The target was a NusB/RsmB/TIM44 domain-containing protein from Gammaproteobacteria, possibly a single domain of it. The site considered here comprised helical surfaces and neighbouring loops, with a mixture of aromatic, polar and charged side chains.

Target sequence: MKNLSKFKDKVNARNLLVQAMYEFSFGHNSAQEIEKSFIKNFTKTKVDYIFFKNIFRYLTKSYAQLKENIYESAEFELFGIKTIEIMEENIMLIALAESKFEETPKTIIIDESVRLAKKFGGDNSYKFVNASLEKILESYK

The starting design was a helical minibinder of 82 residues: MSREEALKRAQRIAFQAMGFPLEGQDEKMRRALEELRAAMEELGLLTPEARALFERARTSPDSQEKWHALRELQEIISRASR

All structures and outcomes were computed, so each change in binding reflects a modelled interface and not a laboratory measurement. Every substitution was made in the binder, and each trial was built on and compared with the running best.

## Trial 1: Phe15Arg

Phe15Arg put a positive charge in the binder's first helix. Phe15 had no assignable contacts, since the starting design could not be placed reliably on the target. Predicted affinity fell. The variant's placement was also uncertain, leaving no contacts to explain the loss, and the starting design was retained.

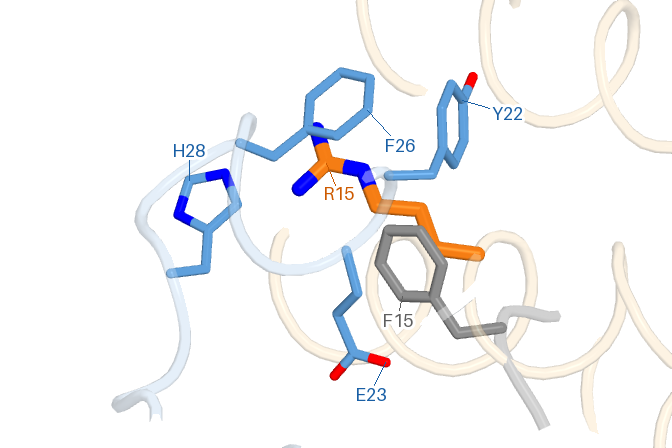
Phe15Arg, with the old side chain in gray, the new one in orange, and target Tyr22, Glu23, Phe26 and His28 in blue. The close-ups each come from a single predicted structure, whose polar contacts are dashed; the text follows the consensus of the predictions, so the two can differ.

## Trial 2: Glu23Asp

Glu23Asp shortened an acidic side chain, likewise without known partners, at the end of the first helix. The result was a large predicted gain and a new running best. Asp23 rested against the target's Phe42 and Lys44, hydrogen bonding to the backbone of Thr43, Lys44 and Thr45 and to the Thr45 side chain. Being a methylene shorter probably let it fit closely against this loop.

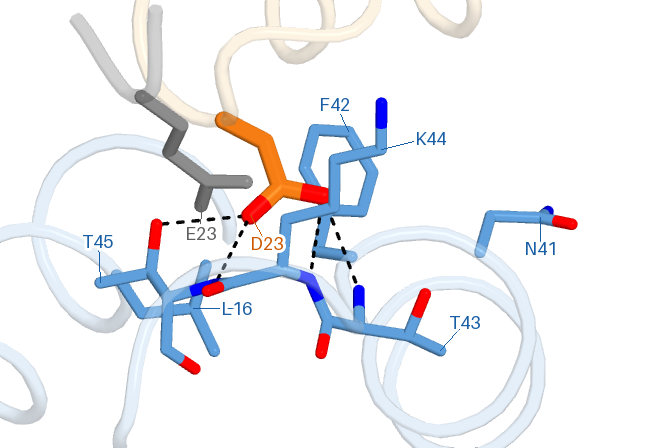
Glu23Asp beside target Phe42, Thr43, Lys44 and Thr45.

## Trial 3: Glu75His

In the fourth helix, Glu75His replaced a hydrogen bond partner of target Tyr22. The substitution was predicted to be severely damaging and was discarded. No dependable binding geometry remained. Histidine may have lacked the reach or charge suited to this position, although the lost bond hardly explained so large an effect.

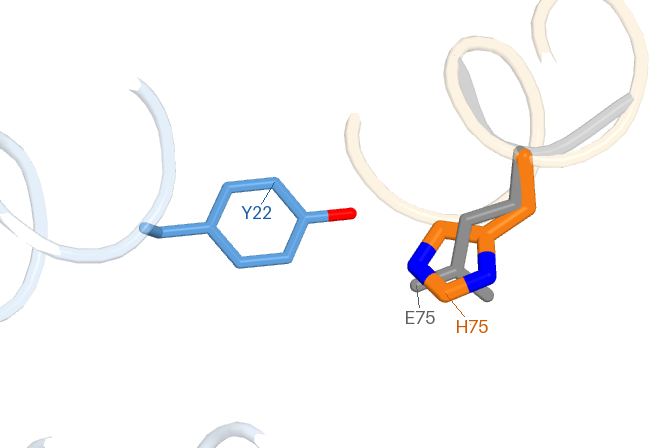
Glu75His near target Tyr22, with the variant overlaid on the earlier design's pose.

## Trial 4: Gln64Asp

Gln64Asp altered a fourth-helix residue that lay against target Lys119 and hydrogen bonded to its side chain and backbone. Predicted affinity rose, and Asp64 was carried forward with Asp23. The aspartate formed a salt bridge with that lysine, which binder Leu22 now also touched. Charge pairing apparently outweighed the lost hydrogen bonds, including that between binder Gln11 and target His28.

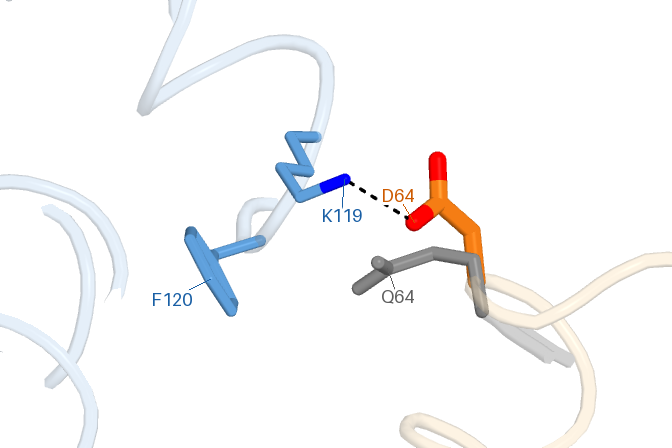
Gln64Asp with target Lys119 and Phe120.

## Trial 5: Gln11Ser + Gly19Lys + Trp67Val + His68Ile

Among the residues replaced, Gln11 grazed target His28, and Gly19 grazed target Gln19 and Phe42. Trp67 lay against target Gln19, Met87 and Phe120, while His68 met target Phe120 and the Lys119 backbone. The combination brought a large predicted loss. Lys19 formed a salt bridge with target Glu23, but Val67 and Ile68 scarcely reached the target. Losing the rings around target Phe120 was a plausible cause, though no substitution was isolated.

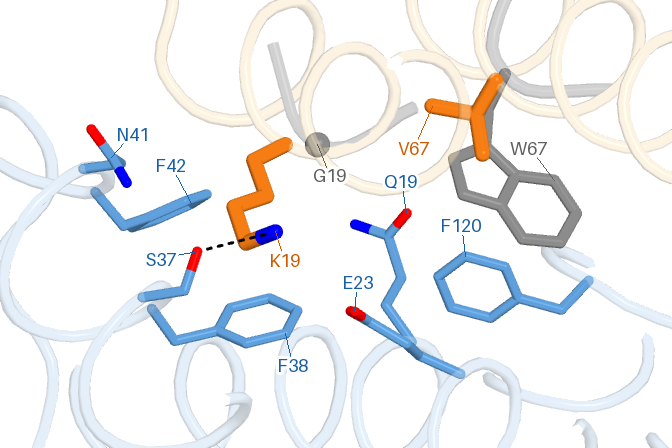
Gly19Lys + Trp67Val amid target Gln19, Glu23, Ser37, Phe38 and Phe120.

## Trial 6: Gln25Glu

Gln25Glu charged a binder loop residue that only brushed target Asn41, Thr43 and Lys44. Predicted affinity declined. Glu25 leaned on target Lys44, and hydrogen bonds appeared elsewhere, so the contacts did not explain the decline. Another carboxylate close to binder Asp23 may have been unfavorable.

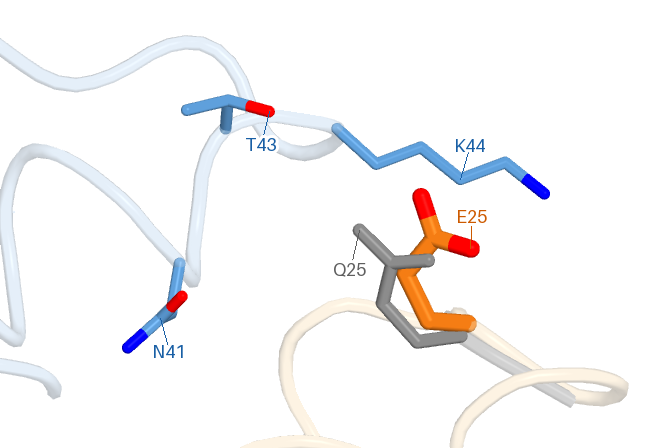
Gln25Glu next to target Asn41, Thr43 and Lys44.

## Trial 7: Gly19Gln + Asp64Arg + His68Arg + Arg71Val

This set changed the lightly engaged Gly19, along with Asp64 and His68, both partners of target Lys119. It also removed Arg71, which lay across target Tyr22 and Met87 and paired with Glu85. Predicted affinity fell sharply, and the binder could no longer be positioned with confidence. Removing salt bridges while placing arginines near a target lysine probably spoiled the charge complementarity.

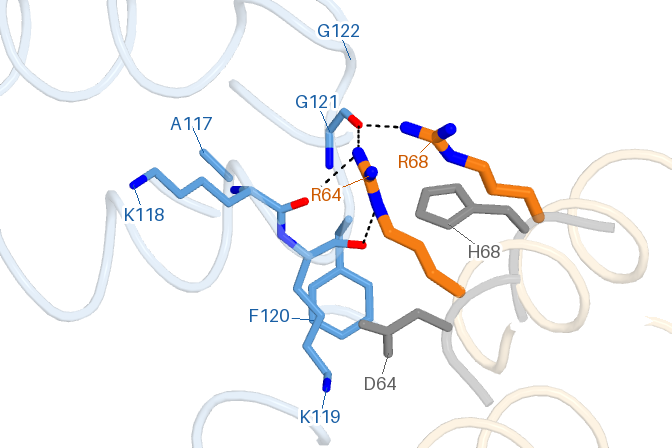
Asp64Arg + His68Arg beside the target segment from Ala117 to Gly122.

## Trial 8: Phe20Tyr

Phe20Tyr added a hydroxyl to a first-helix ring in contact with target Phe42. It was predicted to be tolerated, with no clear change, and was not adopted. Tyr20 kept the same contact, suggesting that the ring mattered and the hydroxyl added little.

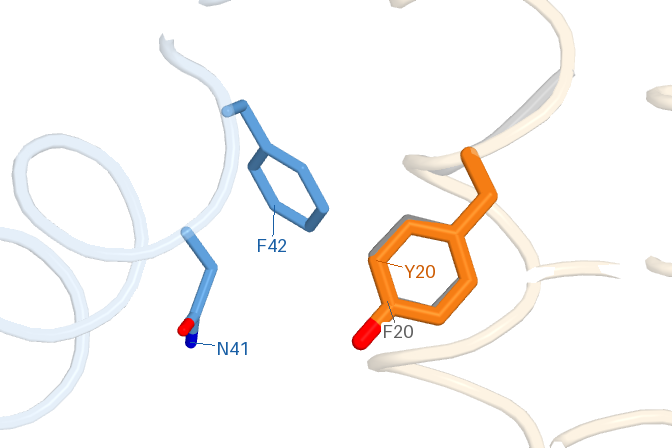
Phe20Tyr with target Asn41 and Phe42.

## Trial 9: Pro21Val + Leu22Val + Gln74Asn + Ser78Val

In the first helix, Pro21 had no consistent partner, while Leu22 touched target Lys119 and Phe120. In the fourth, Gln74 contacted target Phe26 and Tyr22, hydrogen bonding to the latter, and Ser78 skimmed target Phe26. Together the substitutions were predicted to be advantageous, and all four entered the running best.

Val22 nestled among target Asn15, Leu16 and Phe120, Asn74 kept the bond to target Tyr22, and Val78 covered target Phe26. Val21 remained unengaged. New hydrogen bonds joined binder Gln25 to the target's Asn41 backbone and binder Trp67 to target Gln19. Better nonpolar fit was a likely reason, but the credit belonged to the set.

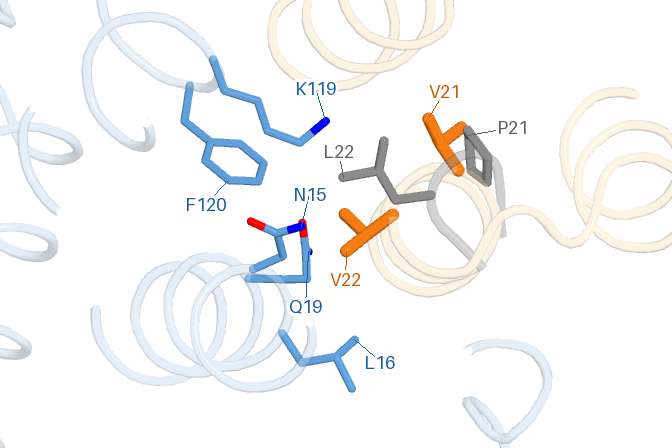
Leu22Val + Pro21Val with target Asn15, Leu16, Gln19, Lys119 and Phe120.

## Trial 10: Phe15Gln + Gln25Ala + Trp67Pro + Arg71Thr

In the running best, Phe15 sat against target Tyr22, Glu23 and Phe26, and Gln25 met target Asn41 and Lys44. Trp67 and Arg71 both contacted target Met87. Replacing all four produced a large predicted loss, with no trustworthy arrangement of the complex. The set removed broad packing surfaces, and proline may also have distorted the fourth helix.

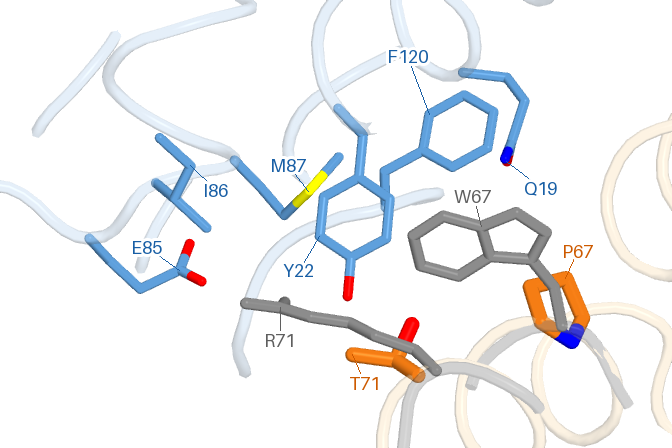
Arg71Thr + Trp67Pro overlaid on the earlier design's pose, with target Tyr22, Glu85, Met87 and Phe120.

## Trial 11: Asp23Pro

Asp23Pro replaced the residue hydrogen bonded to the target loop from Thr43 to Thr45. Predicted affinity dropped steeply. Pro23 made no lasting contact, binder Phe20 left target Phe42, and binder Val22 left target Asn15 and Leu16, although contacts appeared at target His28. Proline has neither a polar side chain nor a backbone NH, and probably could not hold the loop.

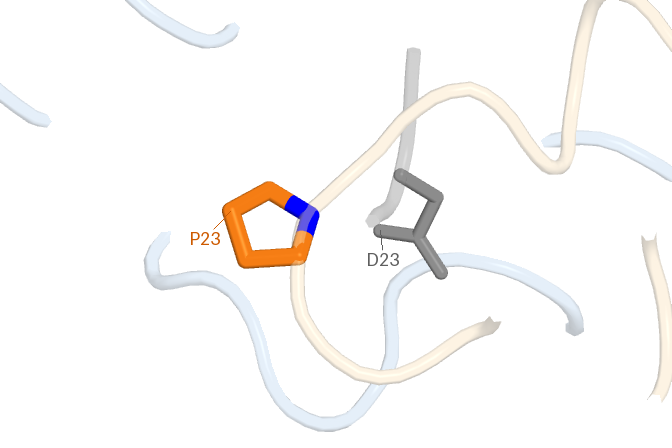
Asp23Pro, with the old binder overlaid on the new pose and no target residue near enough to draw.

## Trial 12: His68Phe

His68Phe changed a ring that touched target Phe120 and hydrogen bonded to the Lys119 backbone. Predicted affinity was essentially unchanged, so His68 stayed. Phe68 rested on both target residues without the hydrogen bond, suggesting that nonpolar contact could compensate for it.

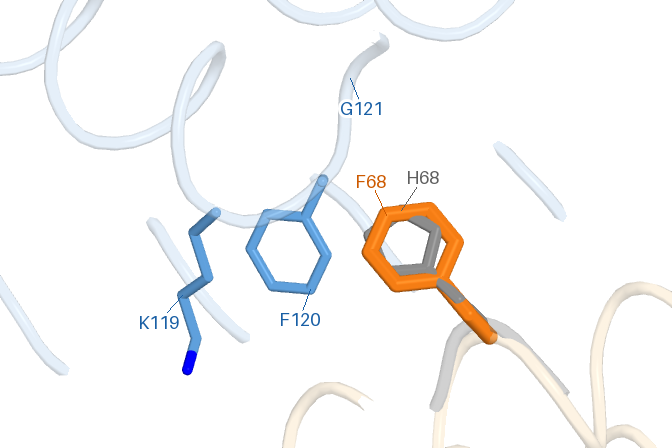
His68Phe beside target Lys119, Phe120 and Gly121.

## Trial 13: Gln11Tyr + Gln25Glu + Trp67Ser + Val78Ile

Gln11 had lain at the fringe of target Phe26 and His28, and Val78 against that same phenylalanine. Gln25 had engaged target Asn41 and Lys44, and Trp67 target Gln19, Met87 and Phe120. The set was predicted to be highly damaging and gave no credible placement. Removal of the tryptophan was a reasonable suspect, but Gln25Glu had already caused a predicted loss alone.

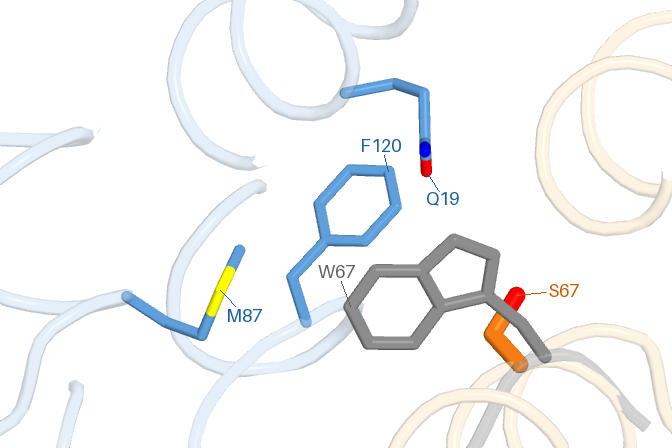
Trp67Ser overlaid on the earlier design's pose, with target Gln19, Met87 and Phe120.

## Trial 14: Gly19Ile

Gly19Ile introduced a branched side chain where the first helix made glancing contact with target Gln19 and Phe42. A predicted loss followed. Ile19 reached target Phe38, Asn41 and Phe42, but binder Phe20 lost target Phe42, and binder Val22 lost target Asn15 and Leu16. Bulk here seemed to displace neighbouring contacts, consistent with Phe20 also losing its partner in the Lys19 variant.

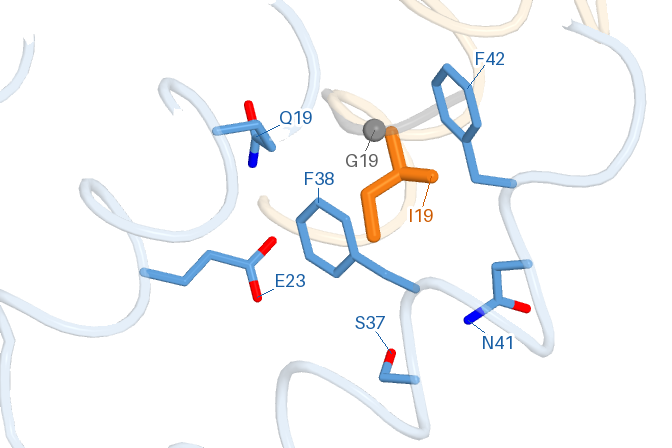
Gly19Ile among target Gln19, Phe38, Asn41 and Phe42.

## Trial 15: Ala32Tyr

Ala32Tyr enlarged a second-helix residue with no regular target contact. The change was predicted to be neutral and was not kept. Binder Phe20 gained contact with target Asn41, but Tyr32 found no partner, presumably because it lay outside the interface.

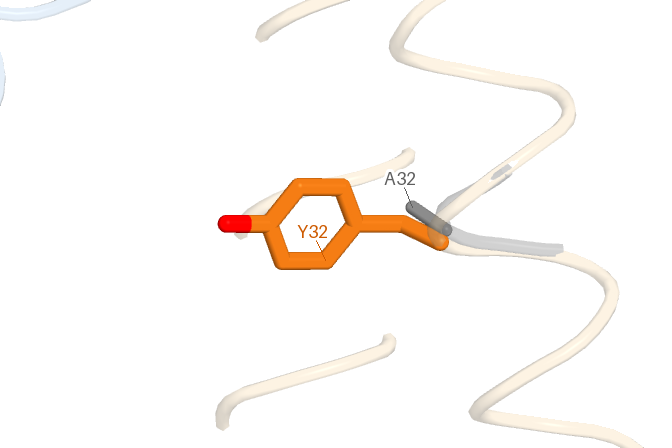
Ala32Tyr, with no target residue close enough to show.

## Trial 16: Asp23Ser

Asp23Ser exchanged the carboxylate bound to the target's Thr43 to Thr45 loop for a hydroxyl. It was predicted to be tolerated, without a gain, and Asp23 remained. Ser23 touched target Phe42 and hydrogen bonded through its backbone to target Lys44, which binder Gly24 and Gln25 released. Taken with glutamate and proline, this suggested that a short polar residue mattered more than charge or the full hydrogen bond network.

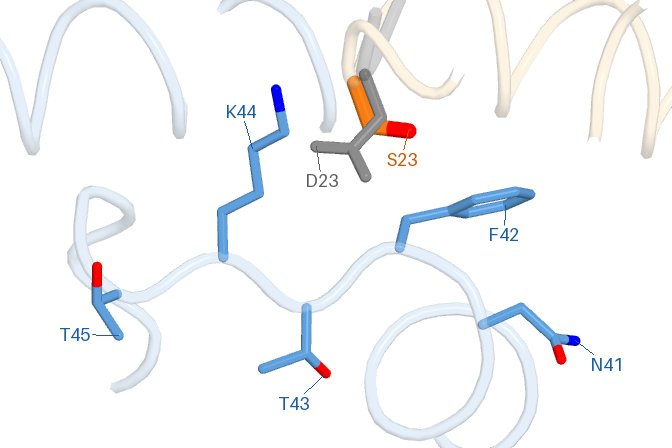
Asp23Ser alongside the target segment from Asn41 to Thr45.

## Trial 17: Phe15Glu + Gln25Arg + Asp64Asn + His68Asp

Phe15 had covered target Tyr22, Glu23 and Phe26, and Gln25 had met target Asn41 and Lys44. Asp64 and His68 had held target Lys119. Predicted affinity fell, and the binder adopted a different pose. Glu15 hydrogen bonded to target His28 and Asn64 to target Gln19, while Arg25 and Asp68 made little or no contact. The altered charges may have encouraged the shift, which obscured individual effects.

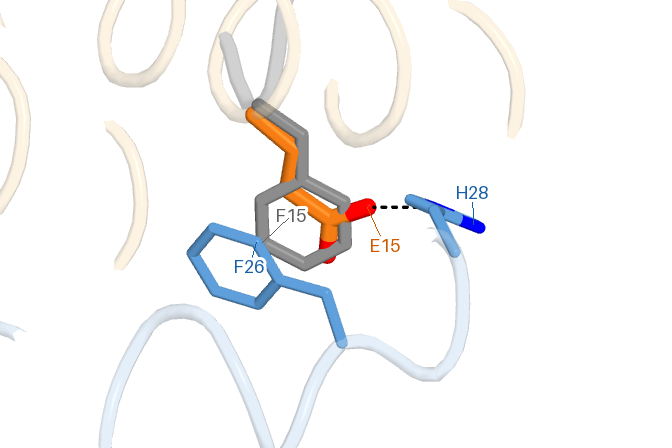
Phe15Glu with target Phe26 and His28, the old binder overlaid on the new pose.

## Trial 18: Gln16Leu + Met18Asn + Asp64Val + Trp67Phe

Gln16 had brushed target Phe42, and Met18 had rested on target Gln19 and Tyr22. Asp64 had paired with target Lys119, and Trp67 had engaged target Gln19, Met87 and Phe120. The predicted loss was large. Leu16 met target Asn41 and Phe42, but Asn18 scarcely reached the target, Val64 could form no salt bridge, and Phe67 kept its packing without the hydrogen bond. These losses probably acted together.

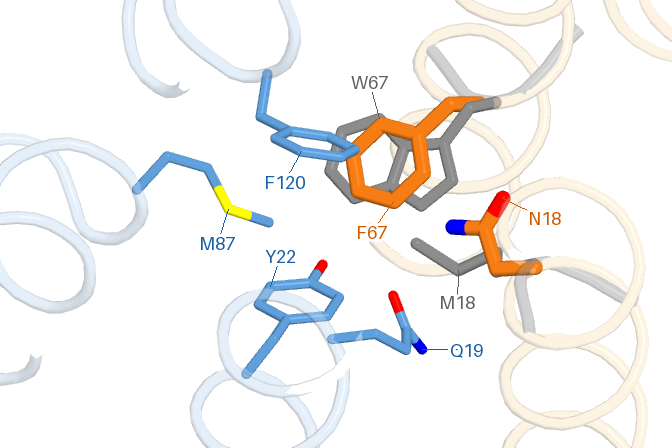
Trp67Phe + Met18Asn with target Gln19, Tyr22, Met87 and Phe120.

## The resulting design

The overall best came from trial 9 and carried Pro21Val + Leu22Val + Glu23Asp + Gln64Asp + Gln74Asn + Ser78Val. It had a confidently modelled interface and a large predicted gain over the start.

Final sequence: MSREEALKRAQRIAFQAMGFVVDGQDEKMRRALEELRAAMEELGLLTPEARALFERARTSPDSDEKWHALRELNEIIVRASR

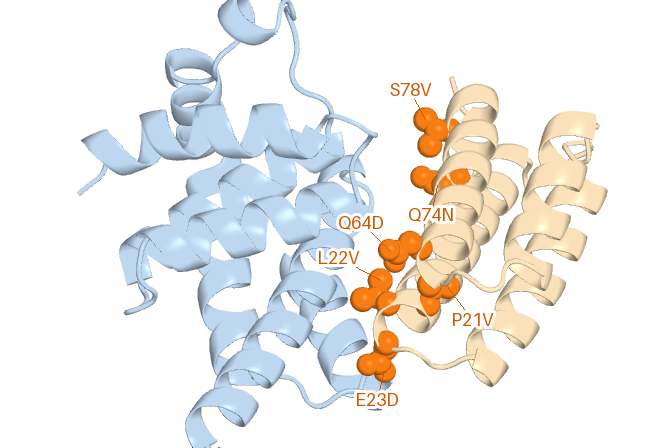
The final complex, with the target in pale blue, the binder in pale orange and side chains that differ from the start as orange spheres.

The predictions favored a short polar residue at binder position 23, aspartate or serine, against the target loop from Phe42 to Thr45, and aspartate at position 64 opposite target Lys119. Along the first helix, the favored design placed Phe15 and Met18 around target Tyr22, phenylalanine (or tyrosine) at position 20 against target Phe42, and compact Val22 by target Leu16 and Phe120.

Along the fourth helix, Trp67 combined packing on target Met87 and Phe120 with a hydrogen bond to target Gln19, and position 68 accepted a histidine or phenylalanine ring. Arg71 paired with target Glu85, Asn74 bonded to target Tyr22, and Val78 covered target Phe26. Support for positions 18, 22, 67, 71, 74 and 78 came only from contacts and combined substitutions.

The predictions disfavored glutamate or proline at binder position 23, bulk at 19, arginine at 15, glutamate at 25 and histidine at 75, as well as every combination that removed Trp67 or Arg71.